Side-chain swaps in a nanobody against a Brevibacillus LytTR family protein

The target was the LytTR family transcriptional regulator DNA-binding domain-containing protein from Brevibacillus.

Target sequence: MPSFPVVDRKNNCIVYLDTKDVLLVKFARDGNIIFAEGNNQYREFHVLDDWSLFLKPEGFEWIDRGNIVNMNKIESQKNQYVFFNPPYNIKENQVYSTVSRTYINKVTEILRNKK

Starting nanobody, numbered sequentially along the chain: QVQLQESGGGLVQPGGSLRLSCAASGSIYDGDIVGWYRQAPGKQREPVAISFSEDDTAYAEPVKGRFTISRDNAQNKVYLQMNSLKPEDTAVYYCWLLNREEGRSSWGQGTQVTVSS

Folding the sequences together gives this model.
Amino acid sequence: MPSFPVVDRKNNCIVYLDTKDVLLVKFARDGNIIFAEGNNQYREFHVLDDWSLFLKPEGFEWIDRGNIVNMNKIESQKNQYVFFNPPYNIKENQVYSTVSRTYINKVTEILRNKK
Amino acid sequence: QVQLQESGGGLVQPGGSLRLSCAASGSIYDGDIVGWYRQAPGKQREPVAISFSEDDTAYAEPVKGRFTISRDNAQNKVYLQMNSLKPEDTAVYYCWLLNREEGRSSWGQGTQVTVSS
């Protein structure tokens, strides 16, 4: 899949990500779109008009109001939280996503089928 | 729809400097994102410098520390100061503006920068 440019806010550098390596995409309240990849976060600068439409064929799903998650990367679920494998940390906090009530059962089924 | 026009390109020796200017036909608002892209022959157009605001900028790794993007919203101008130029910087440079409210981007026509002995 083609790579796309984002900003590494820690180093103020334009870098390129591949969708297969992205864990989740957060749509922040201030309008920023944040990509989580490995142990880092990256800021989008309007490369695409509709990231959800672009990412869905790649195995991403809306599982929360503000999160699109790479379902190929999830490892486990504990109540309303999903976790990734390997576990990644940003500023010593484990990377996870929340799951809305509507999607809890869907996420459970996806994880059961991966086994 | 904002029109963009670049100027300041040209031929320069390695180690030299150039300052690119981009004139916008309309207002550049504080929330607008501006940038410079470049395209070398046979390569895809790539972002070089992005300004989310006057103090919030990012650069491609090959130009970091050598190039500086700036903006003058009051004059509807965007600039790229290019120092310590290398032959690898040879490309057509494009000004870019994203109007955040409308979600619409605009491109300039491009200005050639050639770095050669």

All structures and binding effects described here were predicted by computer, and none was measured in an experiment.

Trial 1. Swapping Asp56 to Asn in the nanobody's CDR2 loop sent computed binding down sharply. Asp56 had formed a salt bridge with the target's Arg43, and the variant could not be placed reliably on the target. Asparagine is close to aspartate in size but neutral, which suggested that the negative charge mattered here. The starting design remained the current lead.

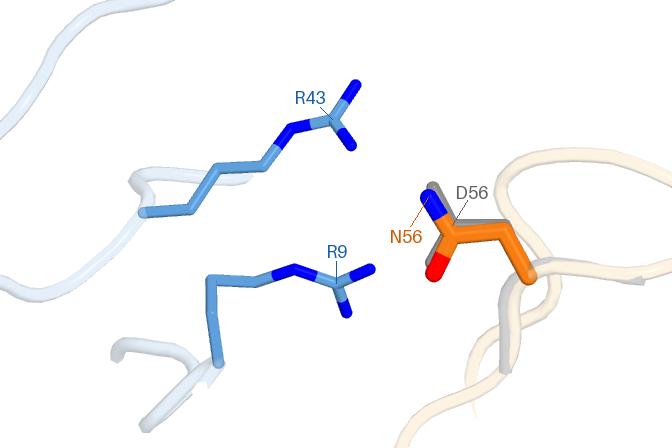
Asp56 to Asn laid onto the earlier design's pose, with the old side chain in gray, the new one in orange, and target residues Arg9 and Arg43 in blue. Here and below, any dashes link polar atoms that lie close in one sampled model; the discussion ignores those that don't recur across predictions.

Trial 2. In CDR3, Ser105 to Glu left computed binding about where it was. The serine had made no consistent contact with the target, whereas the longer glutamate reached the target's Val47. That added contact brought no clear benefit in this design, and the swap was set aside.

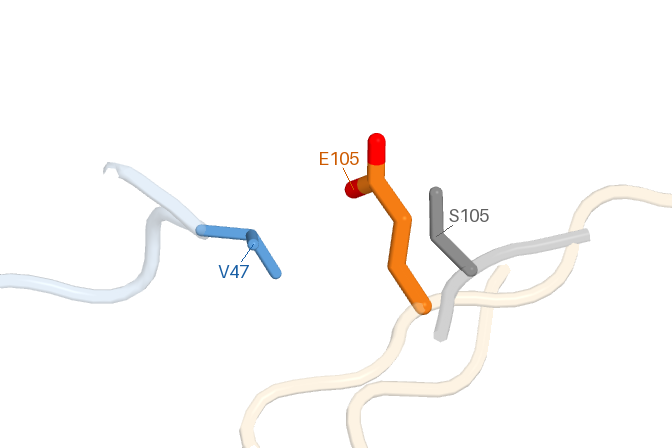
Ser105 to Glu, shown with the target's Val47.

Trial 3. Arg100 to Lys, also in CDR3, made no real difference to computed binding. The arginine had sat near the target's Arg43, a potentially repulsive pairing of positive charges. Lysine kept the charge and avoided that close approach, but it found no lasting partner on the target. Arg100 stayed.

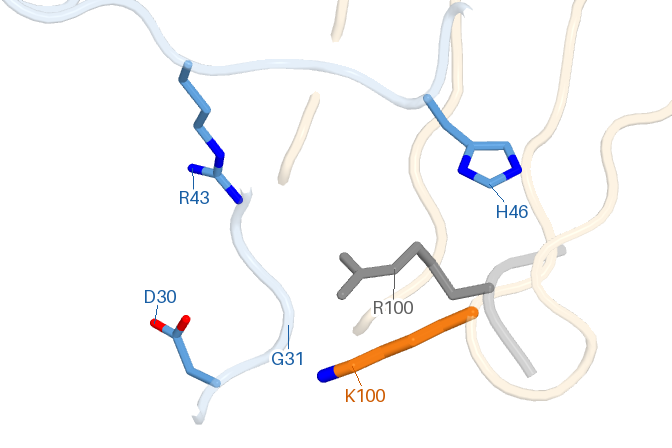
Arg100 to Lys, with target residues Asp30, Gly31, Arg43 and His46.

Trial 4. With Phe52 to Trp in CDR2, computed binding held steady. The larger ring lay against the same target residues as the old one: Val7, Arg43 and Phe45. Elsewhere, the binder's Glu61 replaced its Lys64 against the target's Cys13, and binder Arg100 gained a hydrogen bond to the backbone of target Arg29. The site apparently had room for extra bulk without rewarding it, and the swap was dropped.

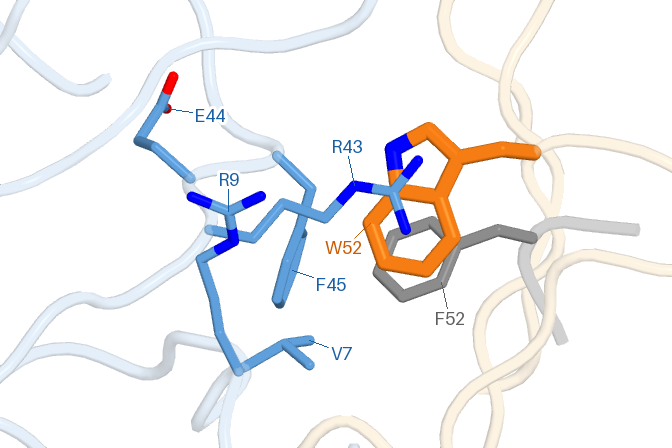
Phe52 to Trp, with target residues Val7, Arg9, Arg43, Glu44 and Phe45.

Trial 5. Computed binding was essentially unchanged by Arg100 to Asn. The neutral side chain removed the positive charge near the target's Arg43 and made no stable contact of its own. Together with the lysine result, this suggested that the apparent repulsion cost little. The current lead was kept.

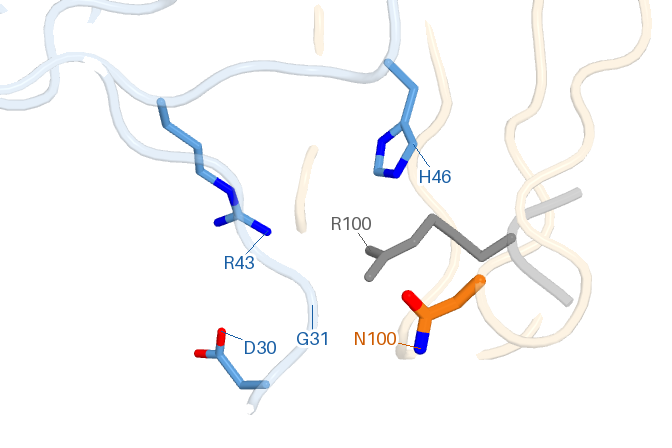
Arg100 to Asn, shown with Asp30, Gly31, Arg43 and His46 of the target.

Trial 6. Phe52 to Leu and Asp56 to Leu were made together, and computed binding went down a long way. No trustworthy bound arrangement emerged, so the new contacts could not be read. Previously, Phe52 had rested against the target's Val7, Arg43 and Phe45, while Asp56 paired with that same arginine. Trial 1 made the lost charge the likelier cause, although this pair did not separate the effects. Neither swap was carried forward.

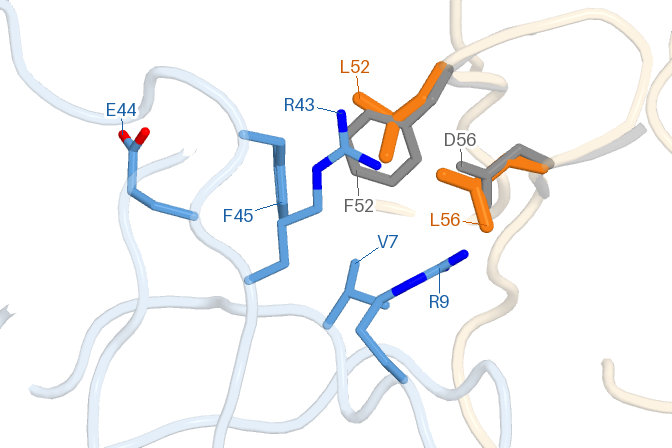
Phe52 to Leu and Asp56 to Leu laid onto the earlier design's pose, with target residues Val7, Arg9, Arg43, Glu44 and Phe45.

Trial 7. Phe52 to Leu was paired with Leu98 to Arg in CDR3, and computed binding went up. Leu98 had simply leaned on the target's His46. Arg98 instead formed a salt bridge with target Glu44, hydrogen-bonded to the backbone of Phe45 and lay against Val47, a plausible fit for a long side chain with a charged, hydrogen-donating tip. Leu52 still met the target's Val7 and Arg43 but exchanged Phe45 for Arg9. The binder's Thr57 gained a backbone hydrogen bond to target Asn12, which binder Lys64 now also touched, while Asp56 lost its salt bridge to target Arg43. The new arginine offered the most obvious explanation, but neither swap was tested alone. Both entered the current lead.

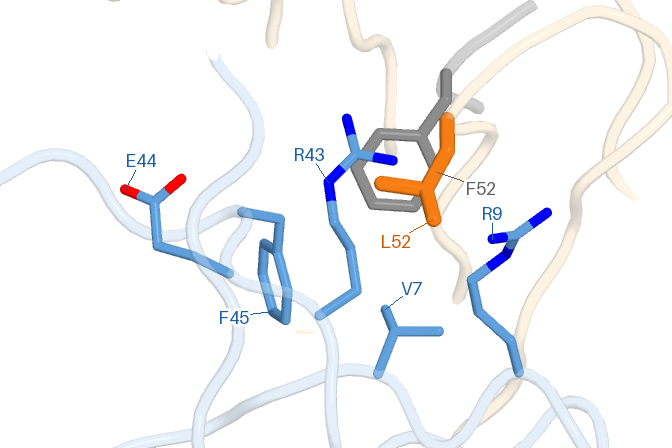
Phe52 to Leu, with the target's Val7, Arg9, Arg43, Glu44 and Phe45.

Trial 8. Changing Tyr59 to Trp in CDR2 left computed binding level with the current lead. Both residues hydrogen-bonded through their backbone to the backbone of the target's Asn12 and Ile14, and tryptophan also pressed against Asn12. Binder Arg100 gained a hydrogen bond to target Asn32, but the framework's Lys64 lost its contacts with target Asn11, Asn12 and Cys13. The gains and losses may have cancelled, and Tyr59 was retained.

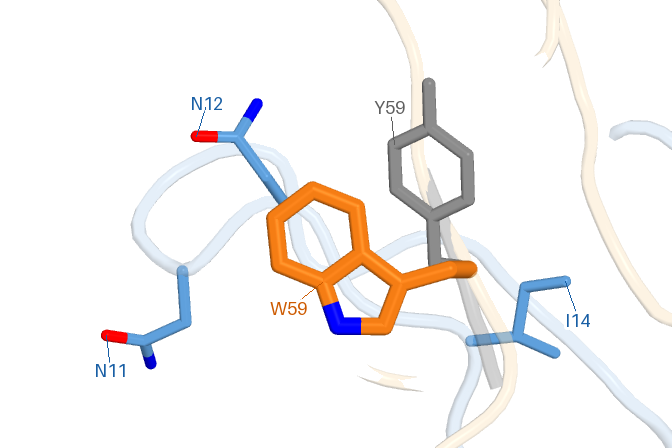
Tyr59 to Trp, with target residues Asn11, Asn12 and Ile14.

Trial 9. After Leu52 to Met and Arg98 to His, computed binding went down. Histidine, shorter and mostly uncharged, kept none of the arginine's contacts with the target's Glu44, Phe45 and Val47. Methionine stayed against target Val7 and Arg9 but lost Arg43. The binder's Thr57 and Lys64 also let go of target Asn12, although its Arg100 reached target Asp30. The result was consistent with an important role for Arg98, without clearing the methionine, and both swaps were discarded.

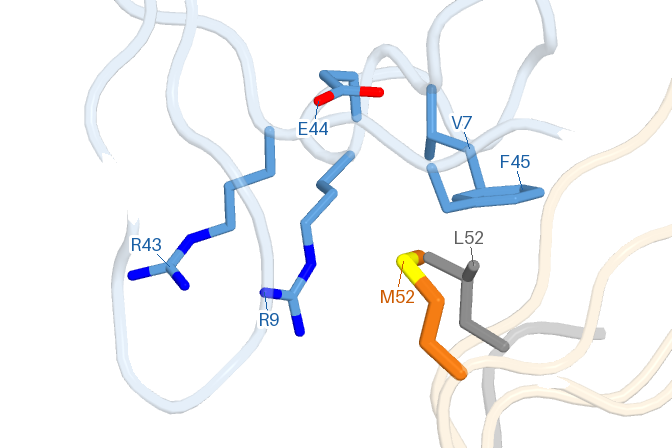
Leu52 to Met, shown with target residues Val7, Arg9, Arg43, Glu44 and Phe45.

Trial 10. Combining Ile50 to Pro in CDR2 with Ser105 to Ala had little effect on computed binding. Proline's nonpolar ring covered the target's Ile14 and Phe45, as isoleucine had. Alanine just grazed target Val47, where serine had made no regular contact. The binder's Trp96 also reached Val47, while its Lys64 slipped off target Asn12 and Cys13. The preserved hydrophobic contact may explain why proline was tolerated, but the current lead did not change.

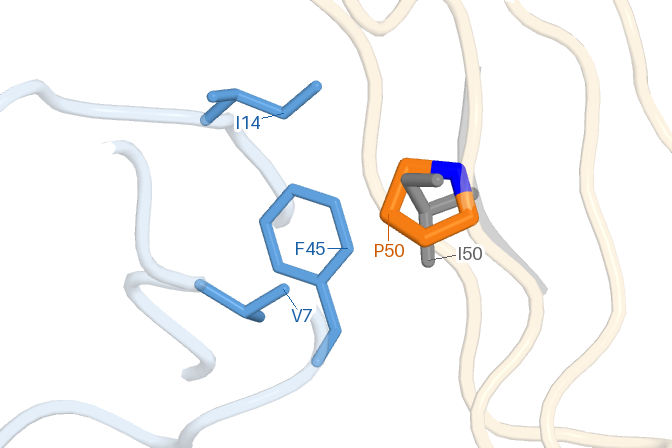
Ile50 to Pro, with the target's Val7, Ile14 and Phe45.

Trial 11. Leu52 to Trp with Tyr59 to Ile produced no clear shift in computed binding. Trp52 touched the target's Val7 and Arg43 but not Arg9, and Ile59 preserved the backbone pairing. The binder's Asp56 switched its salt bridge from target Arg9 back to Arg43, suggesting that either arginine could serve. Binder Ser105 gained a hydrogen bond to target Asp49. Against that, binder Ile50 and Thr57 lost their respective contacts with target Ile14 and Asn12, and binder Arg100 approached the like-charged target Arg29. The pair was not adopted.

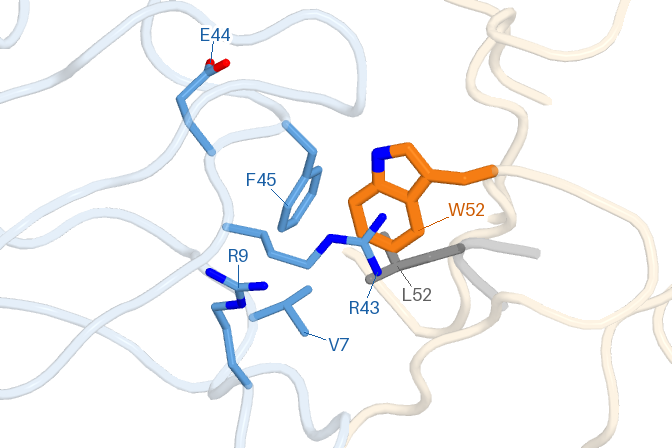
Leu52 to Trp, with Val7, Arg9, Arg43, Glu44 and Phe45 of the target.

Trial 12. Tyr59 to His kept computed binding roughly the same. The smaller ring left the main-chain hydrogen bonds to the target's Asn12 and Ile14 intact, as expected for bonds that use no side-chain atoms. Binder Trp96 picked up target Val47, and binder Lys64 lost touch with Asn12. Tyrosine stayed in place.

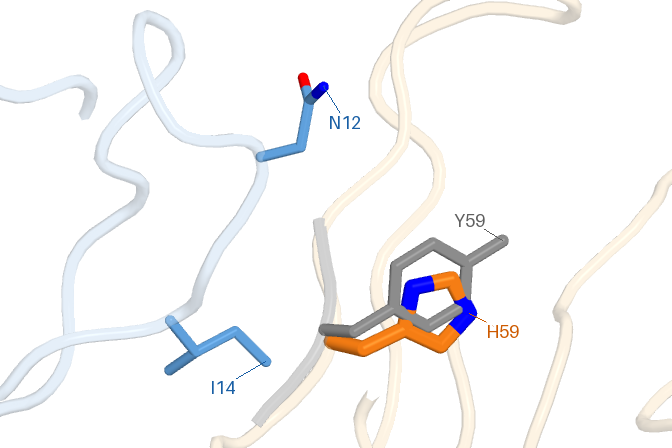
Tyr59 to His, with target residues Asn12 and Ile14.

Trial 13. When Ile50 to Val was joined by Gly103 to Leu in CDR3, computed binding hardly moved. Valine, one carbon smaller, still reached the target's Ile14 and Phe45. Position 103 stayed peripheral, brushing target Asp49 instead of Val47. Binder Tyr37 gained contact with target His46, while binder Arg98 lost Val47 and binder Thr57 and Lys64 lost target Asn12. A smaller nonpolar residue seemed sufficient at position 50, but neither swap was kept.

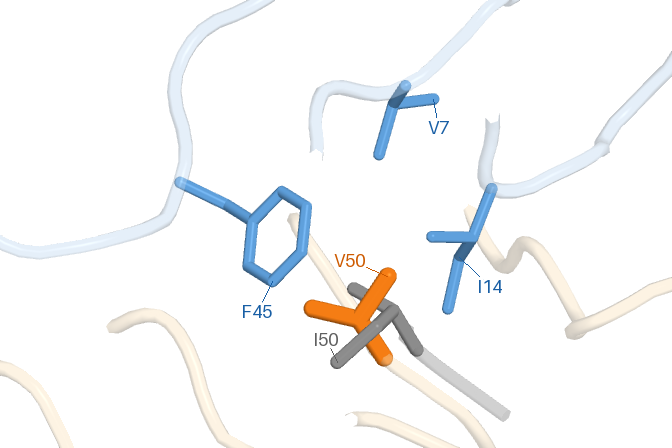
Ile50 to Val, shown with target residues Val7, Ile14 and Phe45.

Trial 14. The CDR2 swaps Thr57 to Leu and Tyr59 to Leu left computed binding much as before. Leu57 lost the backbone hydrogen bond to the target's Asn12 and only skimmed that residue, and binder Lys64 also came away from it. Leu59 maintained the backbone pairing with target Asn12 and Ile14, which may have been enough to secure this edge. The current lead stood.

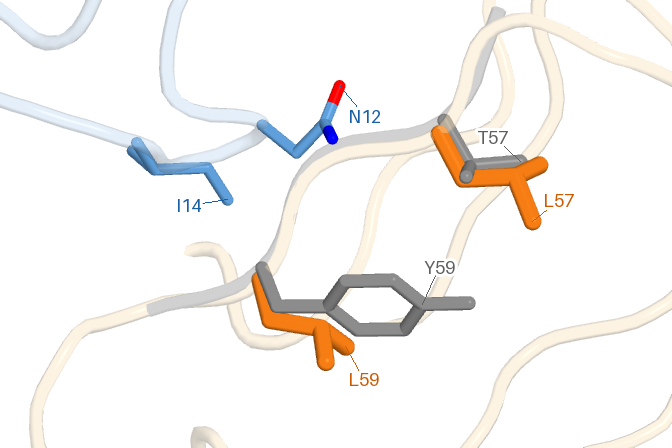
Tyr59 to Leu and Thr57 to Leu, with the target's Asn12 and Ile14.

Trial 15. Tyr59 to Ser moved computed binding neither clearly up nor down. The aromatic ring was gone and binder Lys64 no longer rested on the target's Asn12, yet the backbone bonds to Asn12 and Ile14 survived. This was strong evidence that position 59 worked mainly through its main chain. The swap was not retained.

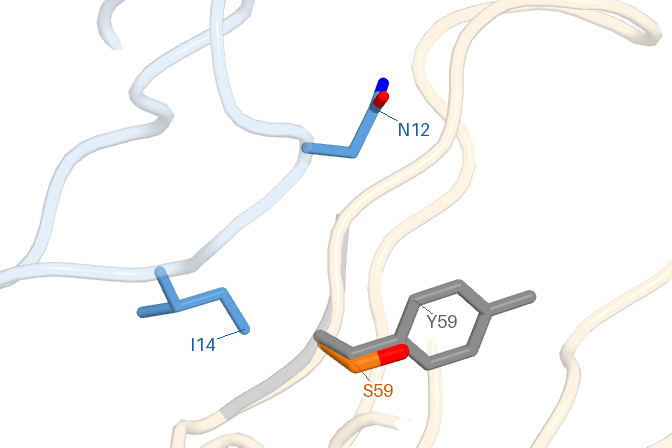
Tyr59 to Ser, shown with Asn12 and Ile14 of the target.

Trial 16. Leu52 to Val together with Gly103 to Leu brought computed binding down. The shorter valine touched only the target's Arg43, losing Val7 and Arg9. Leu103 made glancing contact with target Ile33, Val47 and Leu48, where glycine had grazed only Val47. Because Leu103 had been tolerated in trial 13, the reduced reach at position 52 seemed the more probable cause. Both swaps were dropped.

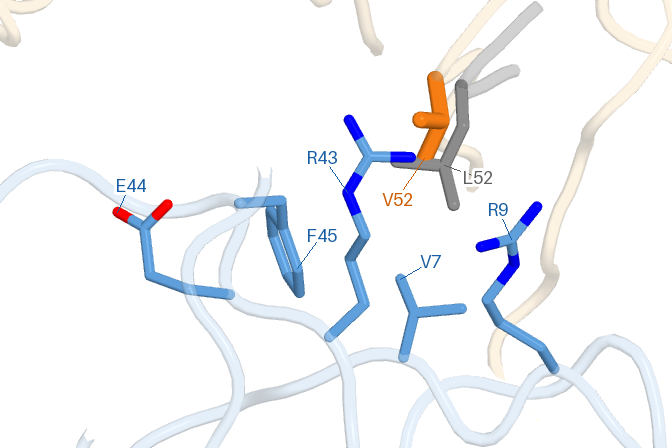
Leu52 to Val, with target residues Val7, Arg9, Arg43, Glu44 and Phe45.

Trial 17. With Thr57 to Ala, computed binding stayed about level. The backbone hydrogen bond to the target's Asn12 gave way to a faint contact, just as it had with leucine. That bond therefore appeared dispensable, though the current lead kept its threonine.

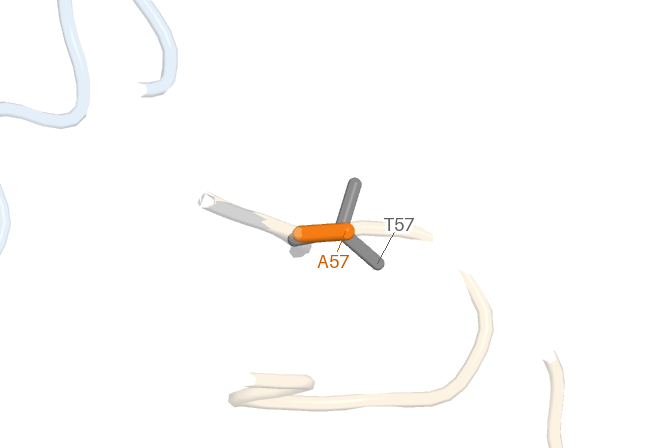
Thr57 to Ala, with no target residue close enough to be drawn.

Trial 18. Ser105 to Glu was tried again, now alongside Leu52 and Arg98, and computed binding went up. Glutamate settled against the target's Val47, which serine had not steadily reached. Binder Ile50 also gained contact with target Val7, while binder Lys64 lost target Cys13. The same Val47 contact had brought no benefit in trial 2, so it could not explain the gain by itself. The glutamate may have helped position Arg98 or balance its charge, but the contacts did not establish this. The swap joined the current lead.

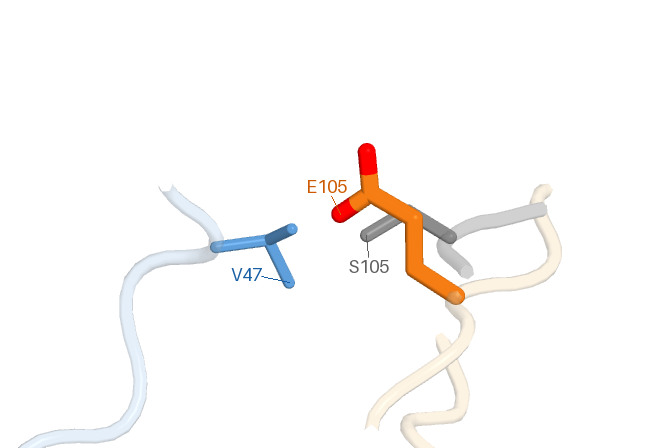
Ser105 to Glu, with target residue Val47.

The best design overall carried Phe52 to Leu, Leu98 to Arg and Ser105 to Glu. Its computed binding was far above that of the starting nanobody, and its interface was predicted with moderate confidence.

Final sequence: QVQLQESGGGLVQPGGSLRLSCAASGSIYDGDIVGWYRQAPGKQREPVAISLSEDDTAYAEPVKGRFTISRDNAQNKVYLQMNSLKPEDTAVYYCWLRNREEGRESWGQGTQVTVSS

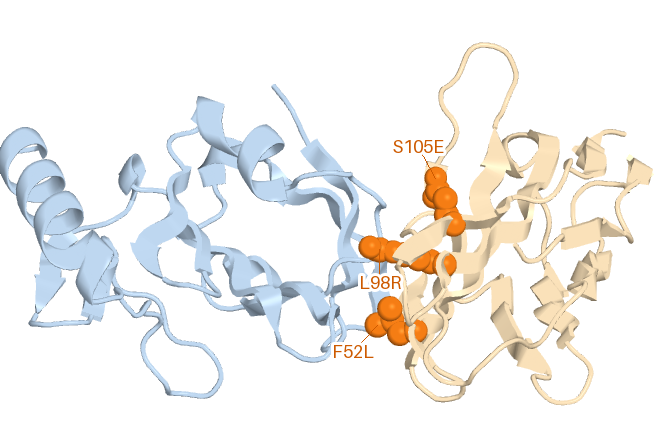
The whole final complex, with the target in pale blue, the binder in pale orange and the side chains that differ from the start as orange spheres.

Against this target, the predictions favored nonpolar cover for the patch formed by Pro5, Val7, Ile14 and Phe45. The binder supplied it with Ile33, Pro47, Ile50, Leu52, Ala58 and Trp96. Position 50 tolerated smaller nonpolar residues, while position 52 seemed to need enough reach to span target Val7 and Arg43, as leucine, phenylalanine and tryptophan did. Alongside this patch, binder position 59 paired with the backbone of target Asn12 and Ile14 and accepted every side chain tried.

The predictions also favored well-placed charges: an aspartate at binder position 56 facing the target's Arg9 or Arg43, probably an arginine at 98 reaching target Glu44 and the Phe45 backbone, and a glutamate at 105 beside target Val47 once Leu52 and Arg98 were present. Swaps at binder positions 57, 59 and 100 offered little. The clearest thing to avoid was removing the charge at 56. On the less direct evidence of paired swaps, the predictions also argued against shortening position 52 to valine or trading Arg98 for histidine.